The target is the bacterial phosphocarrier protein HPr: MKEFKYVVTDNEGIHARPAGELVKLVKGFESTISIEKEGKKVDCRKLLALMGLGVKKGHEVTFTIEGADEEAAYEAVSKFMQENL

The starting antibody Fv has a heavy chain (HC) and a light chain (LC), each numbered sequentially: VH: QVQLVQSGAEVKKPGASVKVSCKASGYTSTSDIAHWVRQAPGQGLEWMGYIVPPTGNTKYNEKFKGKATMTSDTSASTAYMELSSLRSDDTAVYYCARLFSTEDSPRFYWGQGTTVTVSS VL: DIVMTQSPSTLSASVGDRVTITCKASQSVIFDLAWYQQKPGKAPKLLISDATTLQSGVPSRFSGSGSGTEFTLTISSLQPDDFATYFCQQYLTEYLTFGQGTKLEIK

Modelled complex:
């Protein structure tokens, strides 16, 4: 299991476009990938659930990644967040 | 148990406006998306748009841009939809539907519907 | 937009029959497909989410199958309470689209 925290820097937070790109990225991995904000944990494969977290700039989120390809998923998701959010 | 309670039926004249409310109670999250869906008499279900209450972000079906305005009051766990410049073809049942994701599968909860009748 | 097309539009059946309703998406929705039951004057009731997941309190005679672009709702032994209109709905995208509905009528 891999876990990391990230503070969102995008002025519009995790809005529809970057959320869609994150979902697309996550669907390319076998691992279970979850995102959590303030105790609410949702599956990153589900666009509407991800958007429903209502993540804004400055909010801290925690990713939990577990599976056979968890190392590759961790690298890809953390890079995506740094480059896009 | 999550419950969505909508405001009561409205009868309006053409040109008026109406504001429909949808209050969530039970175990719920103010982070969940509130969708609005229209069903005209004898017709199917038509998506109107959504609001994400914590951020205020909205998306409208192009058909309803300028007709519908979606807002929310997070402290009251209530989503609103206002319809302006009502016409007789706005007569329909208006549903709120909330996505509630506490597990692997999303759960869509629906309000009871609000009938808006527009007649002279 | 992803268009959801149901067939048949109307289905006549008897109590005890096995019935099958199909839903076709204009492009893949993977597993992000829900089935609803709606009776006159009532809100839609969620039966199945993620194509196959039966909701709590929904009788086990209801089942869903399929993925991608083709999905099926099956009622294994029709009961009087099952005469209603059924809708599929995709939620892969931020917008929702619904099938046009299948009216299940008593024969």
């Amino acid at each position: 299991m891999k876990e990391f925290k990230y503070v969102v820097t995008d002025n519009e937070g995790i809005h529809a476009r970057p959320a869609g790109e994150l979902v697309k990225l996550v669907k390319g991995f076998e691992s279970t990938i979850s995102i959590e904000k303030e105790g609410k944990k949702v599956d990153c494969r589900k666009l509407l659930a991800l958007m429903g977290l209502g993540v804004k700039k400055g909010h801290e989120v925690t990713f939990t990644i577990e599976g056979a390809d968890e190392e590759a998923a961790y690298e890809a998701v953390s890079k995506f967040m740094q480059e896009n959010l | 148990q999550v419950q969505l309670v909508q405001s009561g039926a409205e009868v309006k004249k053409p040109g008026a406006s109406v504001k429909v409310s949808c209050k969530a109670s039970g175990y719920t999250s103010t982070s969940d998306i509130a969708h609005w869906v229209r069903q005209a008499p004898g017709q199917g279900l038509e998506w109107m748009g959504y609001i994400v209450p914590p951020t205020g972000n909205t998306k409208y079906n192009e058909k309803f841009k300028g007709k519908a305005t979606m807002t929310s009051d997070t402290s009251a766990s209530t989503a609103y939809m206002e319809l302006s410049s009502l016409r007789s073809d706005d007569t329909a049942v208006y549903y709120c539907a909330r996505l509630f994701s506490t597990e692997d599968s999303p759960r869509f909860y629906w309000g009871q519907g609000t009938t808006v009748t527009v007649s002279s | 937009d992803i268009v959801m097309t149901q067939s048949p539009s109307t289905l006549s059946a008897s109590v005890g029959d096995r019935v099958t309703i199909t839903c076709k998406a204009s492009q893949s929705v993977i597993f992000d497909l829900a089935w609803y039951q709606q009776k006159p004057g009532k809100a839609p009731k969620l039966l199945i989410s993620d194509a196959t997941t039966l909701q709590s309190g929904v009788p086990s005679r209801f089942s869903g199958s399929g993925s991608g672009t083709e999905f099926t709702l099956t009622i294994s032994s029709l009961q009087p309470d099952d005469f209603a209109t059924y809708f599929c709905q995709q939620y892969l995208t931020e917008y929702l689209t619904f099938g046009q509905g299948t009216k299940l009528e008593i024969k």

All structures here are computer models, and the effects on binding are predicted from them rather than measured.

Round 1 makes the substitution HC Pro54Glu in CDR-H2, and predicted binding is much stronger. The proline rests against HPr Gly54 and hydrogen-bonds through its backbone to HPr Lys56. Glutamate keeps the glycine contact and forms a salt bridge with HPr Lys37, which appears to outweigh the like charge of nearby HPr Glu38. The gains extend to other loops: HC Ser31 and Ser101 now engage HPr Ala49, and HC Glu103 forms a backbone hydrogen bond with HPr Lys41. This variant becomes the current lead.

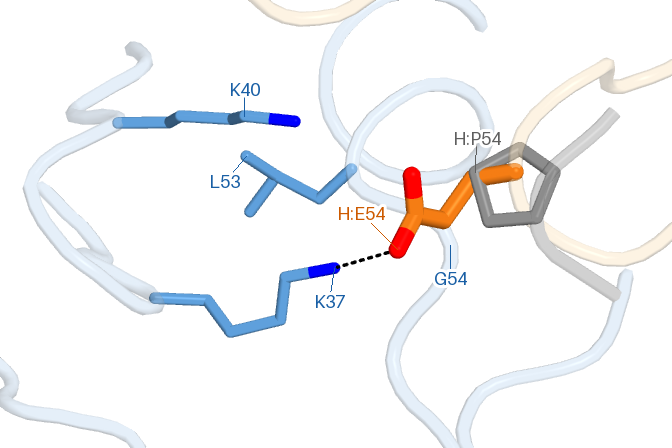
HC Pro54Glu is shown with the old side chain in gray, the new one in orange, and HPr Lys37, Lys40, Leu53 and Gly54 in blue. Each close-up shows one of several predicted models, with close polar atoms joined by dashes; a bond that most other predictions lack is treated as absent in the text.

Round 2 tries HC Glu54Asp/Ser101Val/Pro106Ser, which is expected to reduce affinity. Aspartate, one methylene shorter than glutamate, loses the salt bridge to HPr Lys37. In CDR-H3, Val101 adds a contact with HPr Val42, but Ser106 gives up the proline's contact with HPr Lys46, and HC Glu103 loses its backbone bond to HPr Lys41. The three effects cannot be separated, and the lead is unchanged.

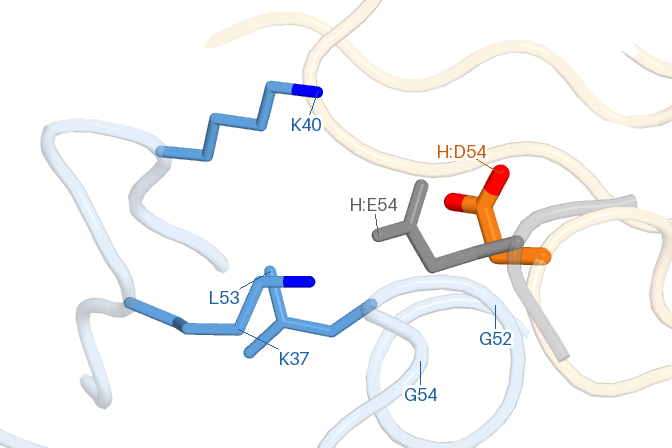
HC Glu54Asp is shown with HPr Lys37, Lys40 and Gly52 to Gly54.

In round 3, LC Leu92Asp in CDR-L3 makes predicted binding much weaker. The leucine only grazes HPr Lys27 and Leu47, and the variant cannot be placed reliably on the target, so the contacts do not explain the loss. The lead keeps its leucine.

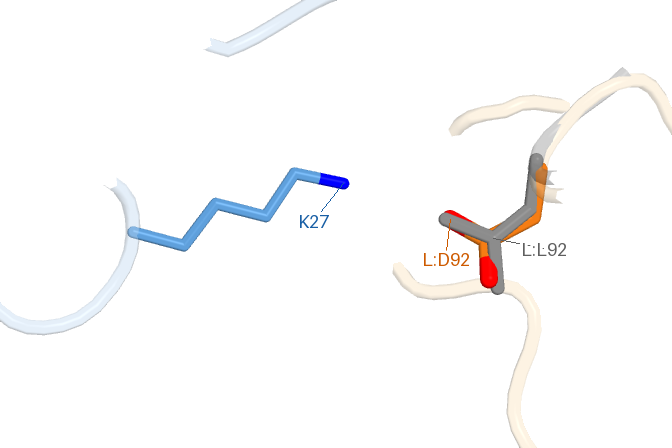
LC Leu92Asp is overlaid on the lead's pose beside HPr Lys27.

Round 4 combines HC Thr55Tyr with LC Asp32Gln/Thr93Val and is expected to reduce affinity sharply. In the lead, HC Thr55 lies against HPr Gly54 and Lys56, LC Asp32 pairs with HPr Lys27 and Lys46, and LC Thr93 is peripheral. The variant has no dependable binding geometry. Removing the charge or crowding the target loop with an aromatic ring could be responsible, and the set is discarded.

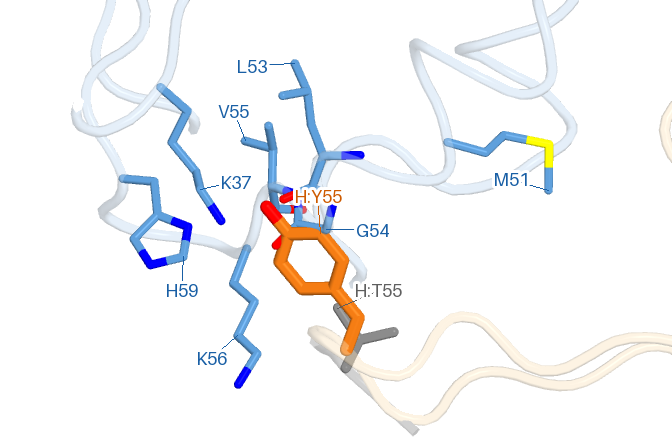
HC Thr55Tyr is overlaid on the lead's pose near HPr Met51, Gly54, Lys56 and His59.

With LC Thr93Asn in round 5, predicted binding is weaker. Both side chains at this CDR-L3 position only skim HPr Leu47 and Leu48, leaving no evident cause among the contacts. Threonine stays.

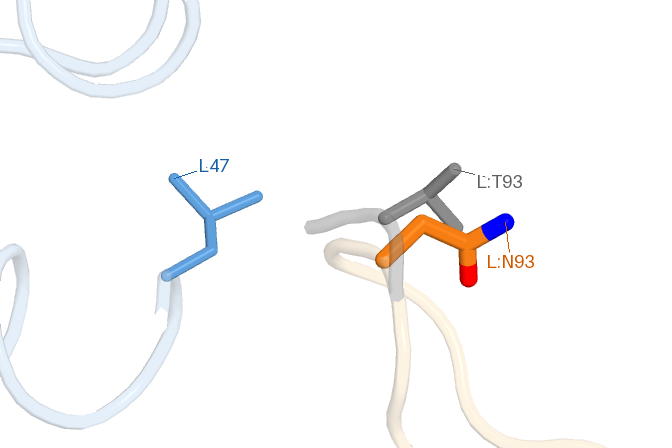
LC Thr93Asn is shown beside HPr Leu47.

Round 6 introduces HC Glu103Asp and LC Asp50Gly/Leu96Ile, and predicted binding is much weaker. HC Glu103 holds Lys41, on an HPr strand, by both a backbone hydrogen bond and a salt bridge, whereas the shorter aspartate makes no lasting contact. Glycine in CDR-L2 removes a salt bridge to HPr Lys46, while LC position 96 remains marginal. HC Ser31, Ile33 and Ser101 also lose contacts. Releasing the lysines plausibly loosens the wider interface, and none of these substitutions is kept.

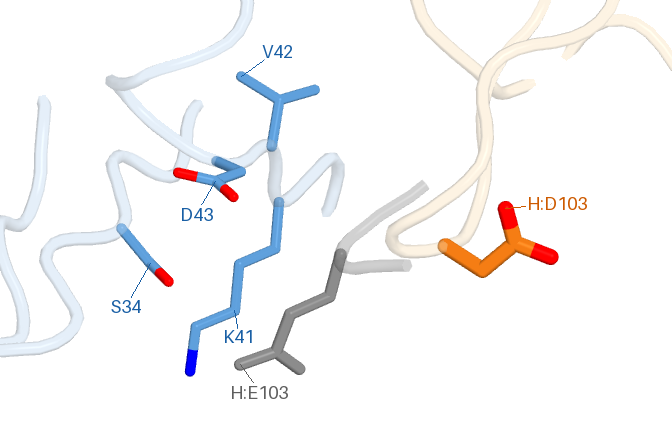
HC Glu103Asp is shown with HPr Ser34, Lys41, Val42 and Asp43.

Round 7 tests LC Ile30Glu in CDR-L1, which is expected to enhance affinity. Isoleucine offers only nonpolar contact to Lys27, on an HPr helix. Glutamate preserves that contact and adds a salt bridge, probably because its methylenes can lie along the lysine while its carboxylate meets the amino group. The variant becomes the current lead.

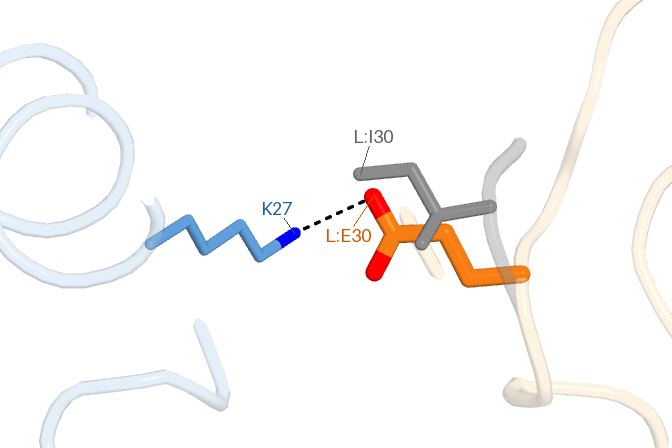
LC Ile30Glu is shown beside HPr Lys27.

In round 8, HC Thr30Asp/Asn57Gln with LC Glu94Trp leaves predicted binding about the same. HC Asp30 settles against HPr Lys40, HC Gln57 hydrogen-bonds to the backbone of HPr Glu12, and LC Trp94 touches HPr Met51 as the glutamate does. Added contacts need not bring a net benefit, and the lead stands.

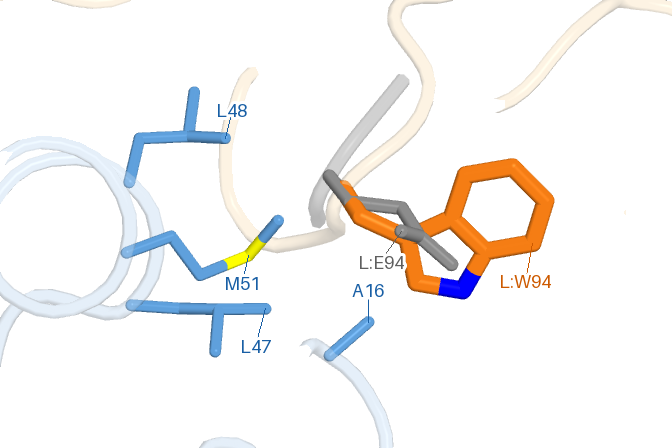
LC Glu94Trp is shown with HPr Ala16, Leu47, Leu48 and Met51.

Round 9 joins HC Pro106Ser to LC Phe31Asp/Leu92Asp, and predicted binding is stronger. LC Phe31 has no consistent partner, but aspartate there forms a salt bridge with HPr Lys46, which HC position 106 no longer touches. LC Asp92 pairs with HPr Lys27. All three substitutions enter the current lead, with no way to credit one alone. Leu92Asp is strongly unfavorable by itself in round 3, so its effect seems to depend on its surroundings, which now include LC Glu30 and the two accompanying changes.

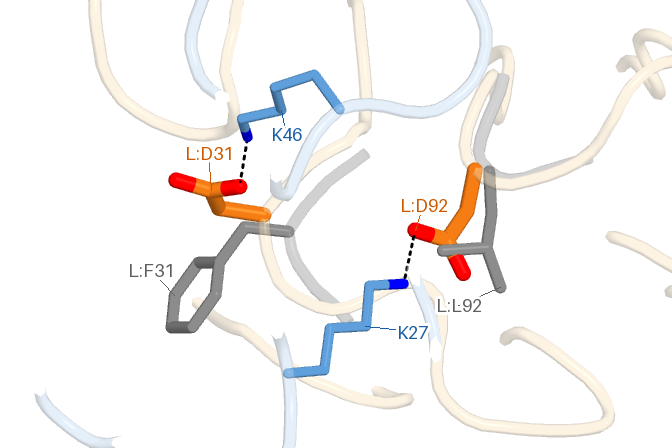
LC Phe31Asp/Leu92Asp is shown with HPr Lys27 and Lys46.

LC Thr93Tyr, in round 10, is expected to leave affinity essentially unchanged. Despite its size, tyrosine engages HPr Leu47 and Leu48 as faintly as threonine does, and it is not adopted.

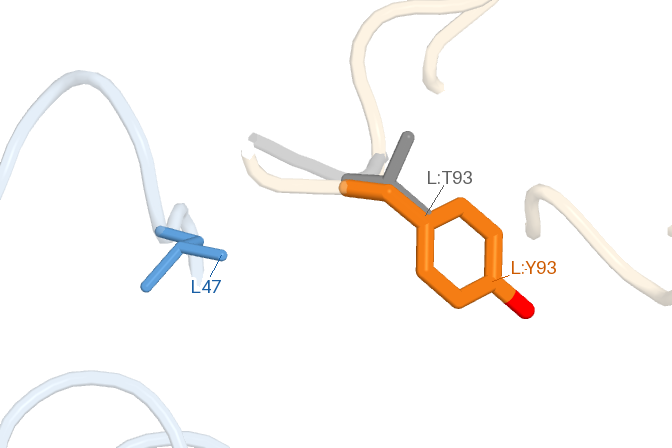
LC Thr93Tyr is shown beside HPr Leu47.

Round 11 makes HC Ser101Leu in CDR-H3, and predicted binding is weaker. Serine touches HPr Ala49, while leucine extends to HPr Gly52 and Leu53 as well. However, HC Ser31 loses its hydrogen bond to the backbone of HPr Ala49 and its close fit against HPr Ala49 and Gly52. The larger side chain appears to displace a useful neighbor, and the lead retains serine.

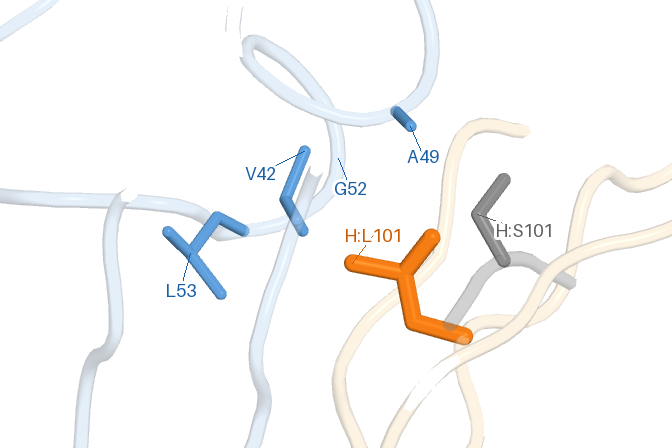
HC Ser101Leu is shown with HPr Val42, Ala49, Gly52 and Leu53.

Round 12, HC Tyr50Arg/Thr55Asn/Thr102Ala, is expected to reduce affinity greatly. HC Tyr50 lies against HPr Met51, which arginine scarcely reaches, and HC His35 loses contact with HPr Leu48. Contacts at HC positions 55 and 102 change little. Replacing an aromatic ring with a positive charge beside this hydrophobic helix is the likeliest cause, although it is not tested alone. The lead is unchanged.

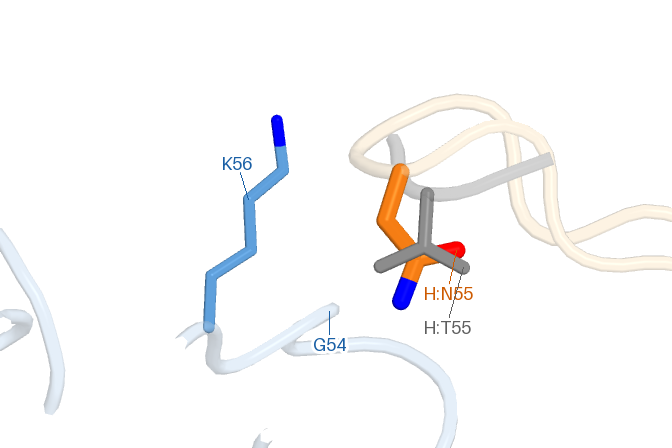
HC Thr55Asn is shown with HPr Gly54 and Lys56.

For HC Tyr50Lys/Glu103Lys with LC Leu96Pro in round 13, predicted binding is much weaker. No reliable model of the complex emerges, so any explanation rests on the lead. The lysines replace the ring that meets HPr Met51 and the acid that pairs with HPr Lys41, and they may be repelled by this lysine-rich surface. Proline could also distort CDR-L3. The set is dropped.

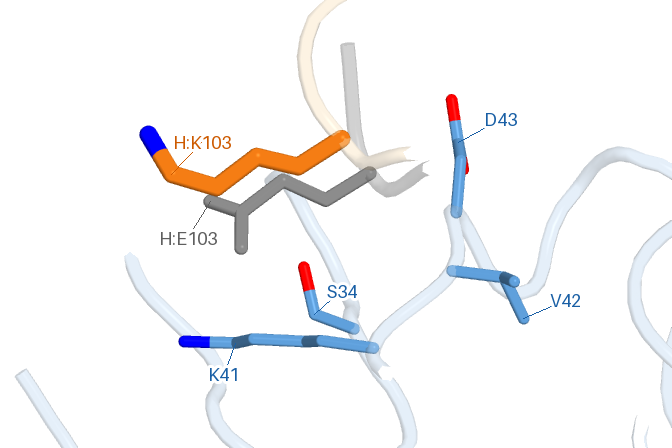
HC Glu103Lys is overlaid on the lead's pose with HPr Ser34, Lys41, Val42 and Asp43.

Round 14 brings HC Glu103Ile together with LC Glu30Asp/Tyr95Thr, and predicted binding hardly changes. HC Ile103 loses the salt bridge to HPr Lys41 but keeps the backbone hydrogen bond and lies along HPr Lys41, Val42 and Asp43. LC Asp30 still pairs with HPr Lys27, and LC position 95 stays out of contact. Compared with round 6, this suggests that holding the strand matters more than the charge at HC position 103. The lead remains in place.

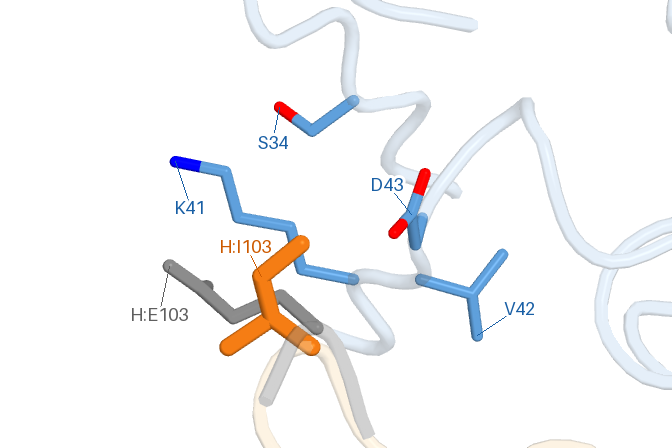
HC Glu103Ile is shown with HPr Ser34, Lys41, Val42 and Asp43.

In round 15, LC Thr93Val has no appreciable effect on predicted affinity. Valine, like threonine, only brushes HPr Leu47 and Leu48, and it is not carried forward. Its neutrality here points to the other substitutions as the source of the loss in round 4, though the lead has since changed.

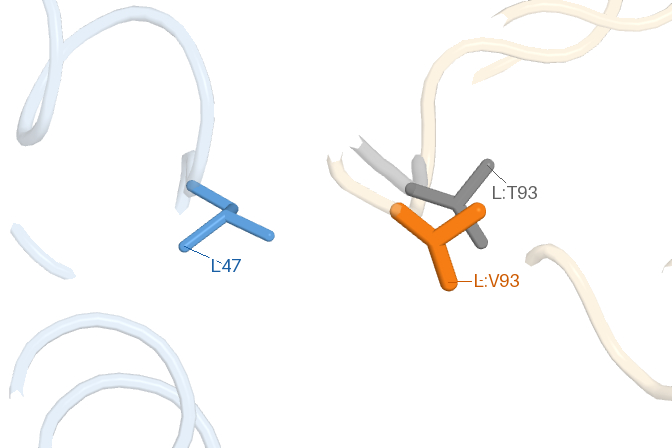
LC Thr93Val is shown beside HPr Leu47.

Round 16 tests HC Ser31Phe with LC Asp32Asn/Asp92Tyr, a set expected to reduce affinity. The small HC Ser31 hydrogen-bonds to the backbone of HPr Ala49 and Leu53, whereas phenylalanine lacks a hydroxyl and makes only glancing contact. On the LC, the salt bridges from position 32 to HPr Lys46 and from position 92 to HPr Lys27 become hydrogen bonds from neutral side chains. Any of these losses may contribute, and the lead is retained.

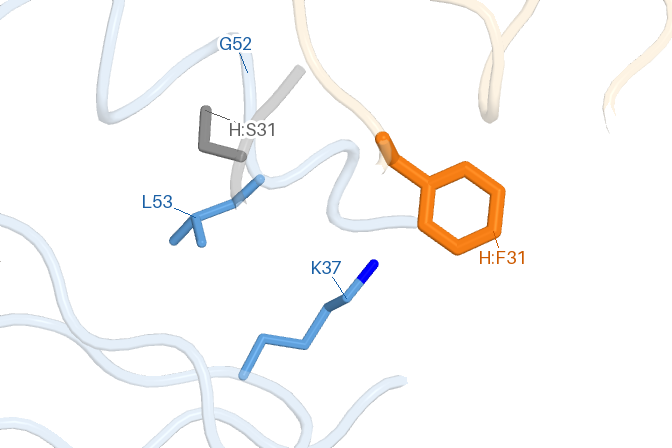
HC Ser31Phe is shown with HPr Lys37, Gly52 and Leu53, with the lead overlaid on the variant's pose.

With HC Thr55Ser in round 17, predicted binding is about equal to that of the lead. Serine maintains the contacts with HPr Gly54 and Lys56, suggesting that the threonine methyl group contributes little. The lead keeps threonine.

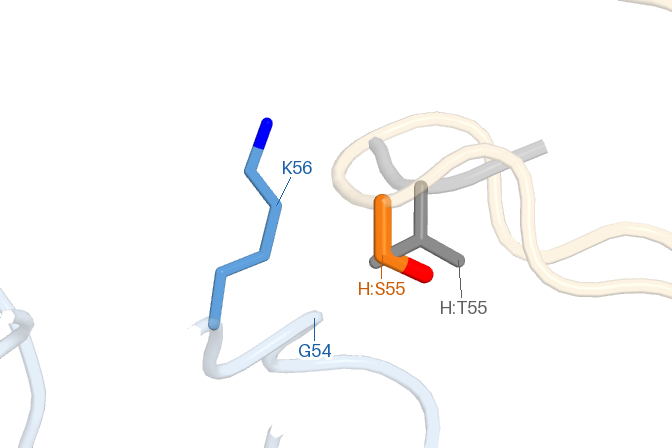
HC Thr55Ser is shown with HPr Gly54 and Lys56.

Round 18 combines HC Glu54Asp/Ser101Met with LC Asp92Gln, and predicted binding is weaker. HC Asp54 pairs with HPr Lys40 in place of Lys37, and LC Gln92 loses the salt bridge to HPr Lys27. HC Met101 reaches HPr Lys46 and Leu48 in addition to Ala49, while HC Ser31 and His35 lose contacts. This resembles the apparent crowding in round 11, although the effects cannot be separated. The set is not kept.

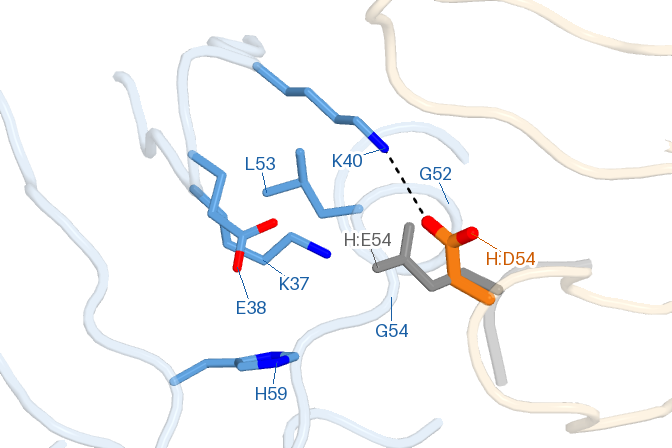
HC Glu54Asp is shown with HPr Lys37, Glu38, Lys40 and Gly54 among its neighbors.

The best design is the lead from round 9, which carries HC Pro54Glu/Pro106Ser and LC Ile30Glu/Phe31Asp/Leu92Asp. Its interface is modelled with confidence, and its predicted binding is much stronger than that of the starting antibody.

Its sequence is: VH: QVQLVQSGAEVKKPGASVKVSCKASGYTSTSDIAHWVRQAPGQGLEWMGYIVPETGNTKYNEKFKGKATMTSDTSASTAYMELSSLRSDDTAVYYCARLFSTEDSSRFYWGQGTTVTVSS VL: DIVMTQSPSTLSASVGDRVTITCKASQSVEDDLAWYQQKPGKAPKLLISDATTLQSGVPSRFSGSGSGTEFTLTISSLQPDDFATYFCQQYDTEYLTFGQGTKLEIK

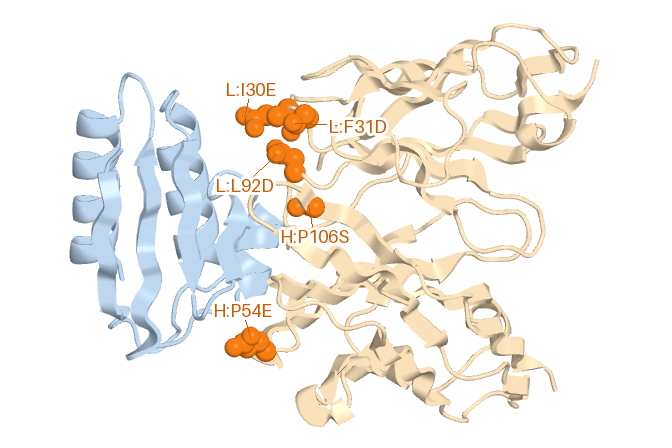
The whole complex is shown with HPr in pale blue, the antibody in pale orange, and the side chains that differ from the start as orange spheres.

The predictions favor a binder that covers the HPr helix bearing Leu48, Ala49, Met51 and Gly52 and offers acidic side chains to the surrounding lysines. At the center, HC Ile33, His35 and Leu99 meet HPr Leu48, while HC Tyr50 and Val52 and LC Glu94 meet HPr Met51. Small residues are favored where the fit is close, with serine at HC positions 31 and 101 and threonine or serine at HC position 55.

Around this center, the models favor glutamate at HC position 54 for HPr Lys37 and an acid at LC position 30 for HPr Lys27, the two gains supported by single substitutions. LC Asp31 and Asp32 pair with HPr Lys46, and LC Asp92 pairs with HPr Lys27, though it is favorable only as part of a combination. HC position 103 appears to need a residue that preserves the backbone bond to HPr Lys41, as glutamate and isoleucine do. The predictions argue against bulk at HC position 101 and, on the evidence of combined substitutions, against bulk at HC position 31, positive charge at HC positions 50 and 103, shortening HC Glu54 or Glu103 to aspartate, and neutralizing the LC aspartates that face the target's lysines.